Scientist: The target is a Gp15 family bacteriophage protein from Mycoplasmopsis.

Target sequence: MPLLIDYIQDLDLIVSAFKAQYNISPDMILKLKGKEFIAYLSALSDDTLLSKVITARSLDDSQLSDGYKELKKRFKLNLRANENSASSALVSFAKAMGRKGL

Starting minibinder: DEIIKIIKEVIKELKSGASIDALANIVNRALNFIVENGFDDDFDDDDDESIMKLAFETLQEKRSPKKDKKKIKKIVKKVVKLLKKLIKKLQ

Folding the sequences together gives this model.
Amino acid sequence: MPLLIDYIQDLDLIVSAFKAQYNISPDMILKLKGKEFIAYLSALSDDTLLSKVITARSLDDSQLSDGYKELKKRFKLNLRANENSASSALVSFAKAMGRKGL
Amino acid sequence: DEIIKIIKEVIKELKSGASIDALANIVNRALNFIVENGFDDDFDDDDDESIMKLAFETLQEKRSPKKDKKKIKKIVKKVVKLLKKLIKKLQ
């Protein structure tokens, strides 16, 4: 499965989505248990910017409108930069965490 | 297991020294793997071990113009703990 969310790079999008949909403050987001966080994240409306960005990342460009292609470009994950600066162990870790069987 | 071996090598490397960029990469990769595989309930022991708090602390240090070695060392300890929990889940 390719990486769809960078919880560090996308943190501002997550904060904005949770505030907009749930009126949850950033301080409260940081106190959520993983089960609660995943439940809230999974229930986000397609109207949030975060949900639109995830959709843009999950689809091929042939399936995207021009607006969604621009979202994908604007919020592109920096996977190649991480590979170029990463140690051998980190590269192996990234492949193992994101690898799907052939 | 090959995945567990890889995680153990990452833990060893982190204990010898780690950049904040490496820590951010590891946290993000681990979170995506955890969410993708539905491993959410073993990673929430208390507030100090919240994965989102770790992500926020890592972001704050990555954005900081002056790196704080004490904060980075604290983040390393939390990331190592996260990786050990992941190993236990995979065993």

Colleague: All structures and binding changes here are computed predictions, not measurements.

Scientist: Binder V35, in helix 2, rests against target I38, and loop residue S50 hydrogen-bonds to the backbone of target L30. What's the binding outcome of V35L with S50V?

Colleague: A large predicted reduction, with no reliable placement on the target. Leucine adds bulk and valine lacks serine's hydroxyl, but either could be responsible. The starting design remains the running best.

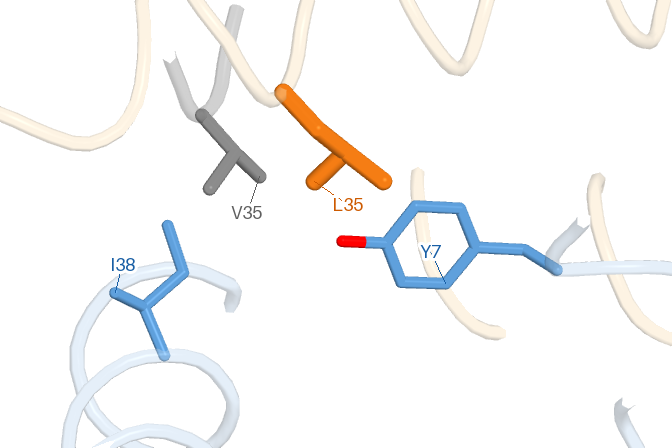
V35L overlaid on the earlier pose, with the old side chain gray, the new one orange, and target Y7 and I38 blue. These views use one predicted model apiece and draw its polar contacts as dashes; some don't hold up in repeat predictions, and the text doesn't count them.

Scientist: Binder N32, in helix 2, touches target L3 and Y7 and hydrogen-bonds to the I5 backbone. Should N32M go into affinity maturation, along with V35N beside target I38?

Colleague: No; the pair is predicted to undermine binding badly, and the pose becomes uncertain. Methionine probably forfeits the hydrogen bond, while asparagine puts a polar group against a hydrophobic partner.

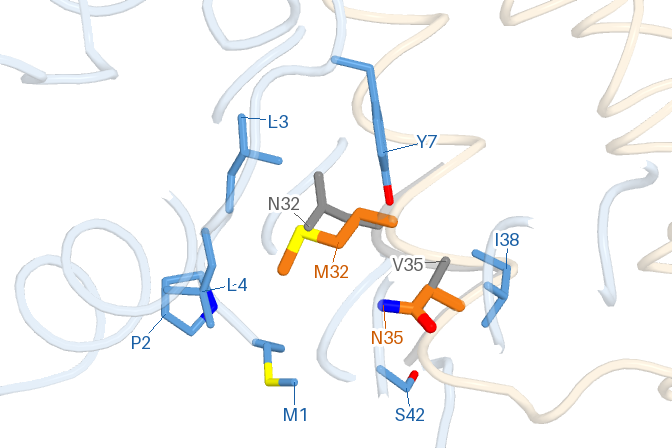
N32M and V35N, with target L3, Y7 and I38.

Scientist: Binder I7, in helix 1, contacts target F93, and I26, in helix 2, contacts target L90 and F93. Does the I7L, I26V mutant bind more tightly than the running best?

Colleague: No, about as tightly in the prediction, so it isn't kept. Both residues still reach F93, although the shorter valine loses L90. This patch seems to tolerate modest aliphatic swaps.

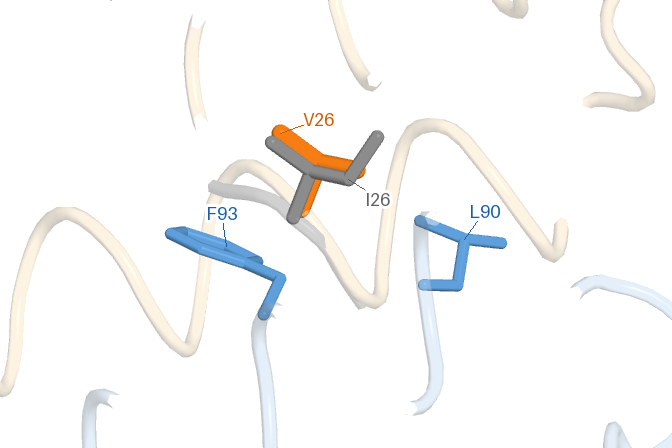
I26V, with target L90 and F93.

Scientist: Binder L31, in helix 2, lies against target Y7. L31E would impair recognition of the target: true or not?

Colleague: True, predicted recognition is severely impaired, and no dependable pose emerges. The likely cost is burying a negative charge where the aromatic ring had a nonpolar neighbor.

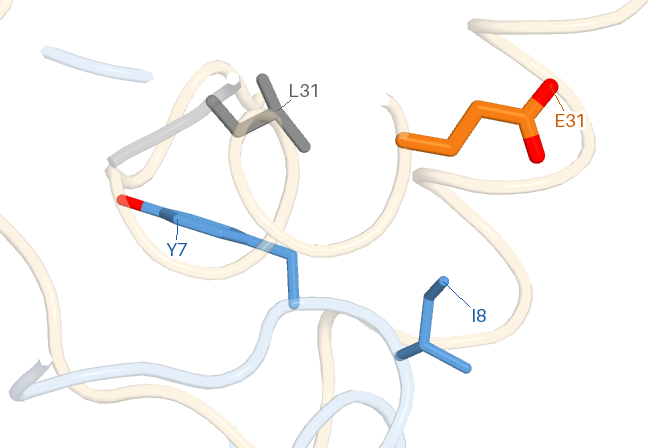
L31E overlaid on the earlier pose, with target Y7 and I8.

Scientist: Binder I3, in helix 1, grazes target M97, and R29, in helix 2, lies along target F93, A94 and M97. Binder M52, in helix 4, meets target F37, and L83, in helix 5, meets target F93. Is combining I3A, R29Q, M52D and L83F harmful or helpful?

Colleague: Harmful, as modelled, and the new contacts are uncertain. Shortening arginine may sacrifice packing, and aspartate may suit F37 poorly, but no mutation can be singled out.

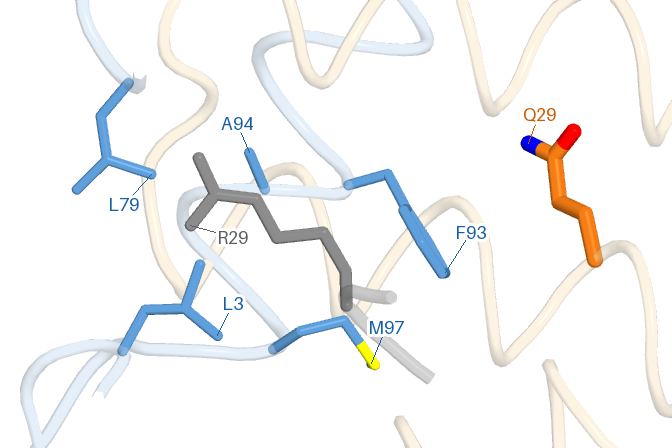
R29Q overlaid on the earlier pose, with target F93, A94 and M97.

Scientist: Back to binder L31, against target Y7. Judge L31M: does binding drop?

Colleague: No, predicted binding climbs, making this the running best. Methionine keeps the Y7 contact, so the contacts alone don't explain the gain. Its flexible chain may fit the ring better while staying nonpolar, unlike glutamate.

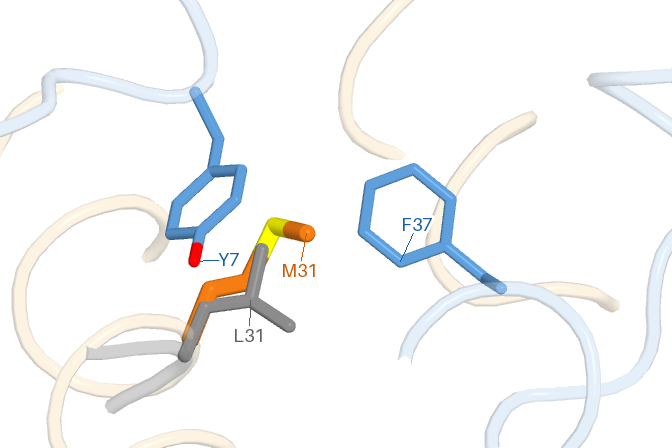
L31M, with target Y7 and F37.

Scientist: Binder I7 touches target F93, and N37, in helix 2, hydrogen-bonds to the target's G101 backbone. In helix 4, A55 skims target Y7, I8 and L11, while F56 presses on target L11 and L30. What comes of I7Y, N37Y, A55S and F56Y together?

Colleague: A reduction in predicted binding, without a trustworthy pose. New hydroxyls near hydrophobic surfaces could be costly, as could losing asparagine's hydrogen bond.

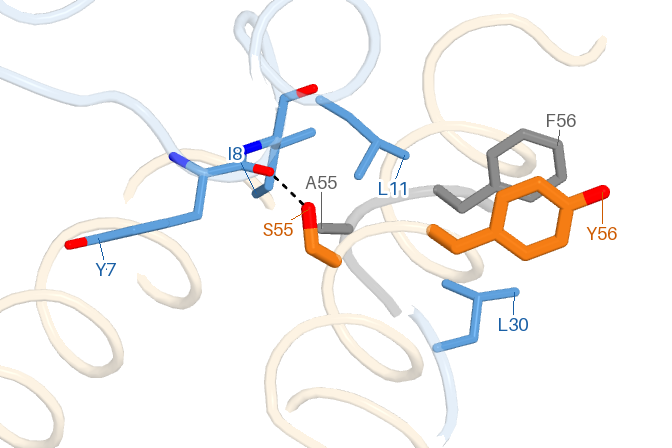
F56Y and A55S, with target Y7, I8, L11 and L30.

Scientist: Binder N28, in helix 2, contacts target D6 and hydrogen-bonds to the Y7 backbone. Should N28Q go into affinity maturation?

Colleague: No; it is expected to weaken binding greatly, and the binder's placement becomes unclear. Glutamine offers the same amide one carbon farther out, which suggests that the backbone bond needs asparagine's exact reach.

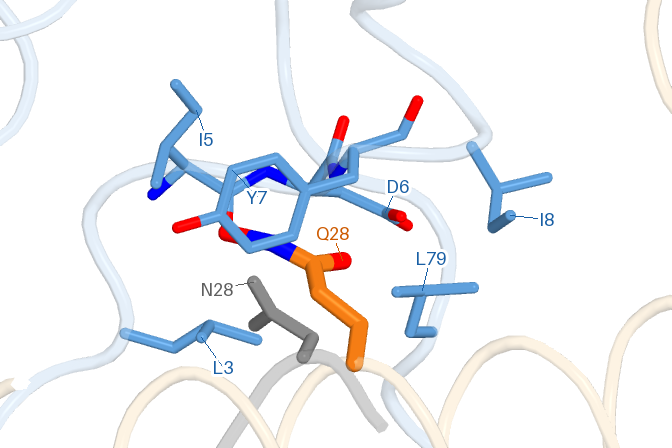
N28Q, with target D6, Y7 and I8.

Scientist: Binder N32 sits against target L3 and Y7 and bonds to I5, while binder M52 now touches target L30 and F37. Does the N32H, M52P mutant bind more tightly than the running best?

Colleague: No, computed binding is about level, so it isn't adopted. Histidine preserves asparagine's contacts, including the backbone bond, and adds packing against I5. Proline holds F37 but gives up L30. The effects may cancel, or both may be small.

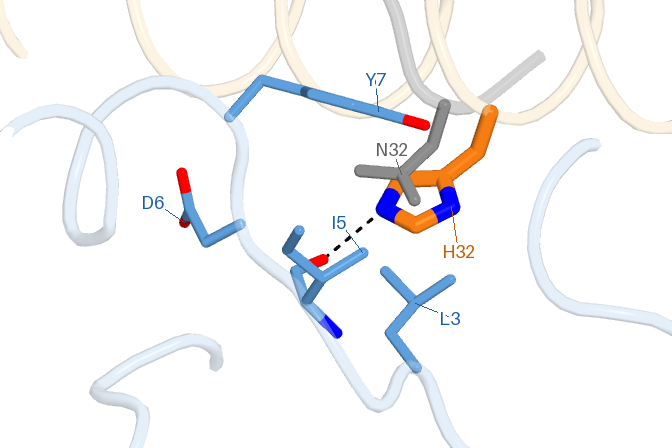
N32H, with target L3, I5, D6 and Y7.

Scientist: Binder loop residue D45 only brushes target K33. Pairing D45E with M52P, at the contact with target L30 and F37, would impair recognition. True?

Colleague: True, and heavily so in the prediction, which finds no convincing pose. Since M52P is tolerated alongside N32H, suspicion falls on D45E or this particular pairing, though so faint a contact hardly explains the loss.

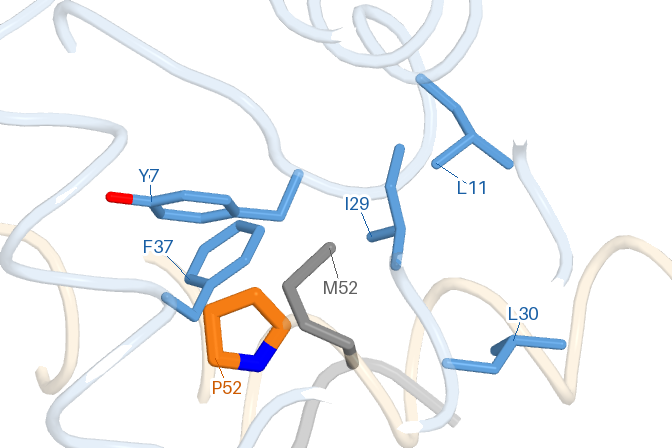
M52P, with target I29, L30 and F37.

Scientist: Binder S50 bonds to the backbone of target L30, and binder M52 touches L30 and F37. Is S50D with M52I harmful or helpful?

Colleague: Neither; it is modelled as roughly neutral and isn't kept. Aspartate loses the bond and merely grazes target L30 and L32, while isoleucine retains F37. Binder D44 gains packing against target G34, and binder F56 against target V15 and I29, perhaps compensating.

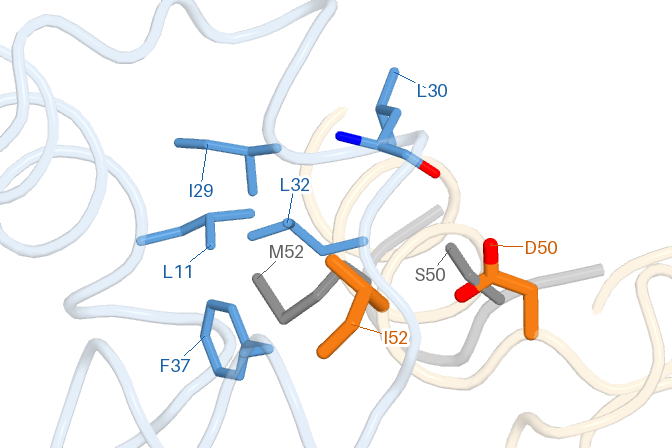
M52I and S50D, with target L30, L32 and F37.

Scientist: Binder F33, in helix 2, leans on target M97, and binder L83 on target F93. Judge F33Y with L83W: does binding drop?

Colleague: Yes, predicted binding drops sharply, leaving no credible pose. Both side chains grow and gain a polar group, which may crowd this hydrophobic patch.

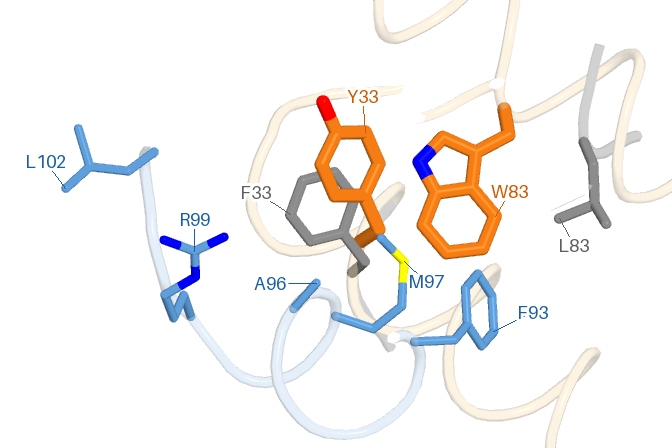
F33Y and L83W overlaid on the earlier pose, with target F93 and M97.

Scientist: Binder N32 and S50 hydrogen-bond to the target backbone at I5 and L30, respectively. What's the outcome of N32H with S50T?

Colleague: A predicted improvement, and a new running best. Both bonds survive, while histidine adds packing against target I5 and threonine against target K31. Binder M31 picks up target F37, V35 shifts from target I38 to L41, and binder L86 loses target M97. Adding surface while preserving the bonds plausibly helps, though neither mutation is tested alone.

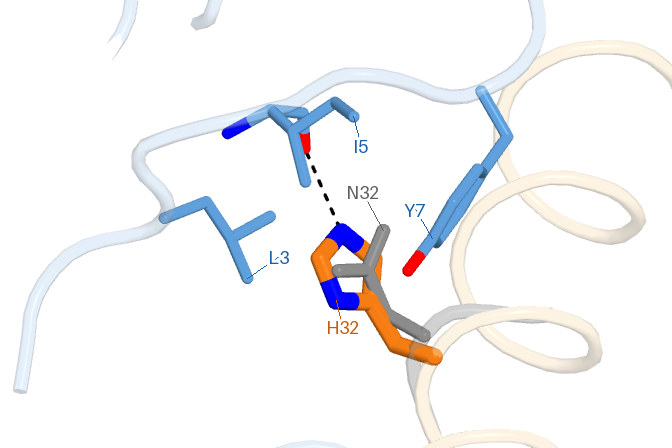
N32H, with target L3, I5 and Y7.

Scientist: Binder I7 contacts target F93. In helix 2, A22 lightly touches target N82 and L90, V27 meets target I8, and F33 meets target M97. Should I7L, A22G, V27K and F33V go forward together?

Colleague: No; modelled binding suffers greatly, and the pose is unresolved. I7L is tolerated in an earlier mutant, so the others look likelier causes. Glycine can loosen a helix, lysine brings charge to I8, and valine may fall short of M97.

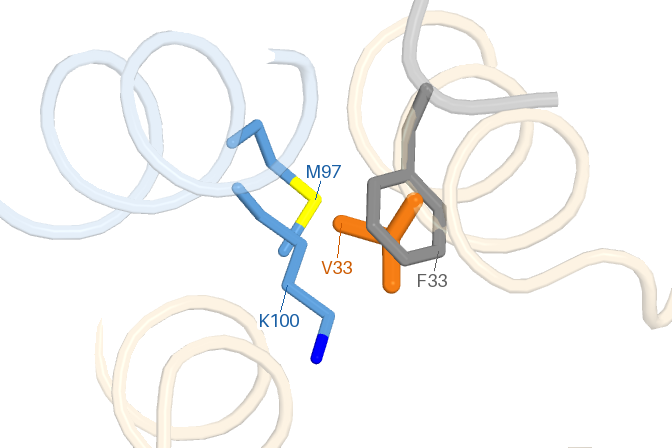
F33V overlaid on the earlier pose, with target M97 and K100.

Scientist: Binder D40, in helix 3, just reaches target K35. In helix 4, I51 has no consistent partner, M52 touches target L30 and F37, and A55 skims target I8 and L11. Does the D40L, I51M, M52P, A55I mutant bind more tightly than the running best?

Colleague: Yes, more tightly by prediction, so all four carry forward. Leucine settles against target G34, K35 and I38, methionine grazes G34, proline meets I29, L32 and F37, and isoleucine covers Y7, I8 and L11. Binder M31 and V35 switch to target I38. The hydrophobic residues at 40 and 55 may fill underused space, but the credit can't be divided.

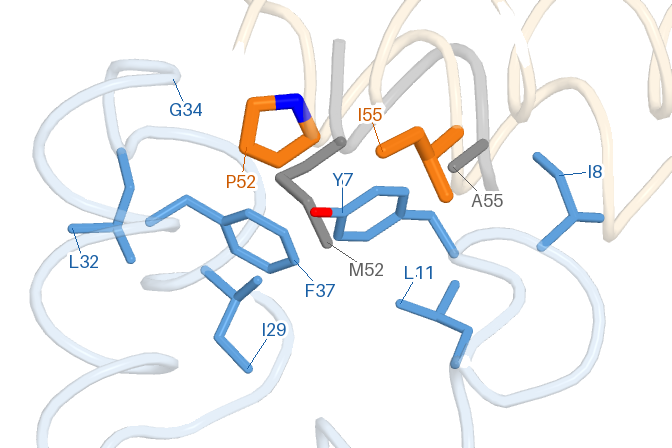
M52P and A55I, with target Y7, I8, L11, I29, L32 and F37.

Scientist: Binder N25, in helix 2, brushes target N82 and A94, and L59, in helix 4, rests on target I8 and L11. Is N25A with L59V harmful or helpful?

Colleague: Helpful, as computed, and it becomes the running best. Alanine contacts target L90, and valine keeps both of leucine's partners. Binder R29 gains a salt bridge with target E83, while binder M31 and P52 add target F37 and K33, respectively. Some contacts go, including binder T50's backbone bond. Smaller side chains may let the helices settle differently.

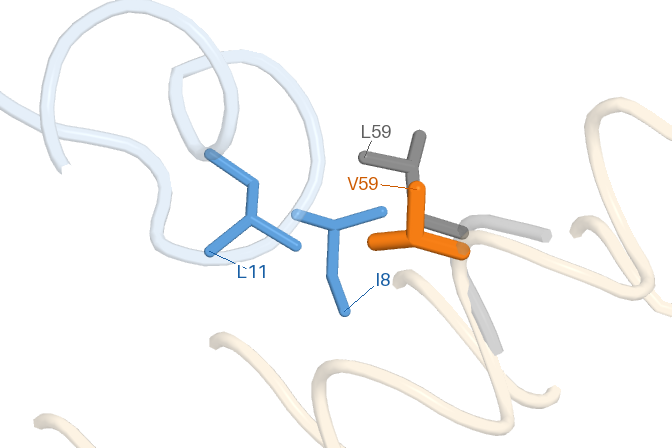
L59V, with target I8 and L11.

Scientist: Binder loop residues G38 and D45 currently make no lasting target contact. Judge G38D with D45E: does binding drop?

Colleague: Yes, predicted binding drops. Aspartate finds no partner, and glutamate only grazes target K33. Binder L40 regains target K35, and P52 trades target G34 for I29. These shifts don't clearly explain the loss; an altered loop shape is one possibility.

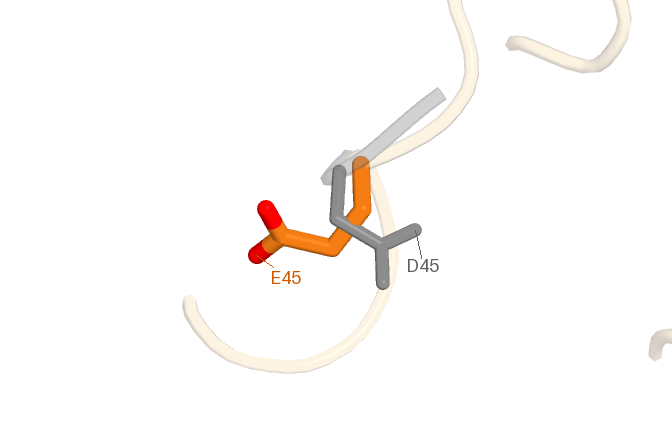
D45E, with no target residue close enough to be drawn.

Scientist: Which design is best overall?

Colleague: The one carrying N25A, L31M, N32H, D40L, S50T, I51M, M52P, A55I and L59V. Its predicted binding is far better than the starting design's, and its interface is modelled confidently.

Final sequence: DEIIKIIKEVIKELKSGASIDALAAIVNRAMHFIVENGFLDDFDDDDDETMPKLIFETVQEKRSPKKDKKKIKKIVKKVVKLLKKLIKKLQ

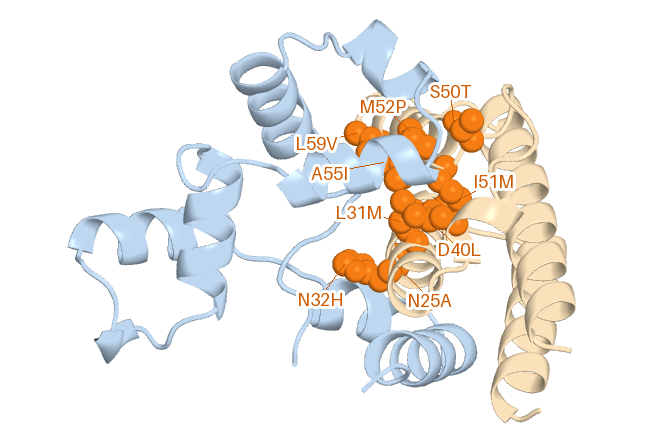
The final complex, with the target pale blue, the binder pale orange, and side chains that differ from the start as orange spheres.

Scientist: What does this target want from a binder?

Colleague: The predictions favor precise hydrogen bonds surrounded by hydrophobic packing. Binder N28 and H32 bond to the target backbone at Y7 and I5. Beside them, methionine at 31, the only gain traced to a single mutation, meets target Y7, F37 and I38. Nonpolar binder residues I55, F56 and V59 cover the patch around target I8 and L11, while binder L40 and P52 cover target G34, F37 and I38. Target F93 is surrounded by aliphatic side chains at binder 6, 7, 10, 26 and 83, with binder F33 on nearby M97. Binder R29, D41 and R63 form salt bridges with target E83, K35 and D12.

The predictions argue most directly against a negative charge at binder 31 or a longer amide at 28. Less certainly, because the mutations come in groups, they disfavor polar groups on the hydrophobic patches, extra bulk at 83, replacing F33, losing the hydrogen bond at 32, and glutamate at 45.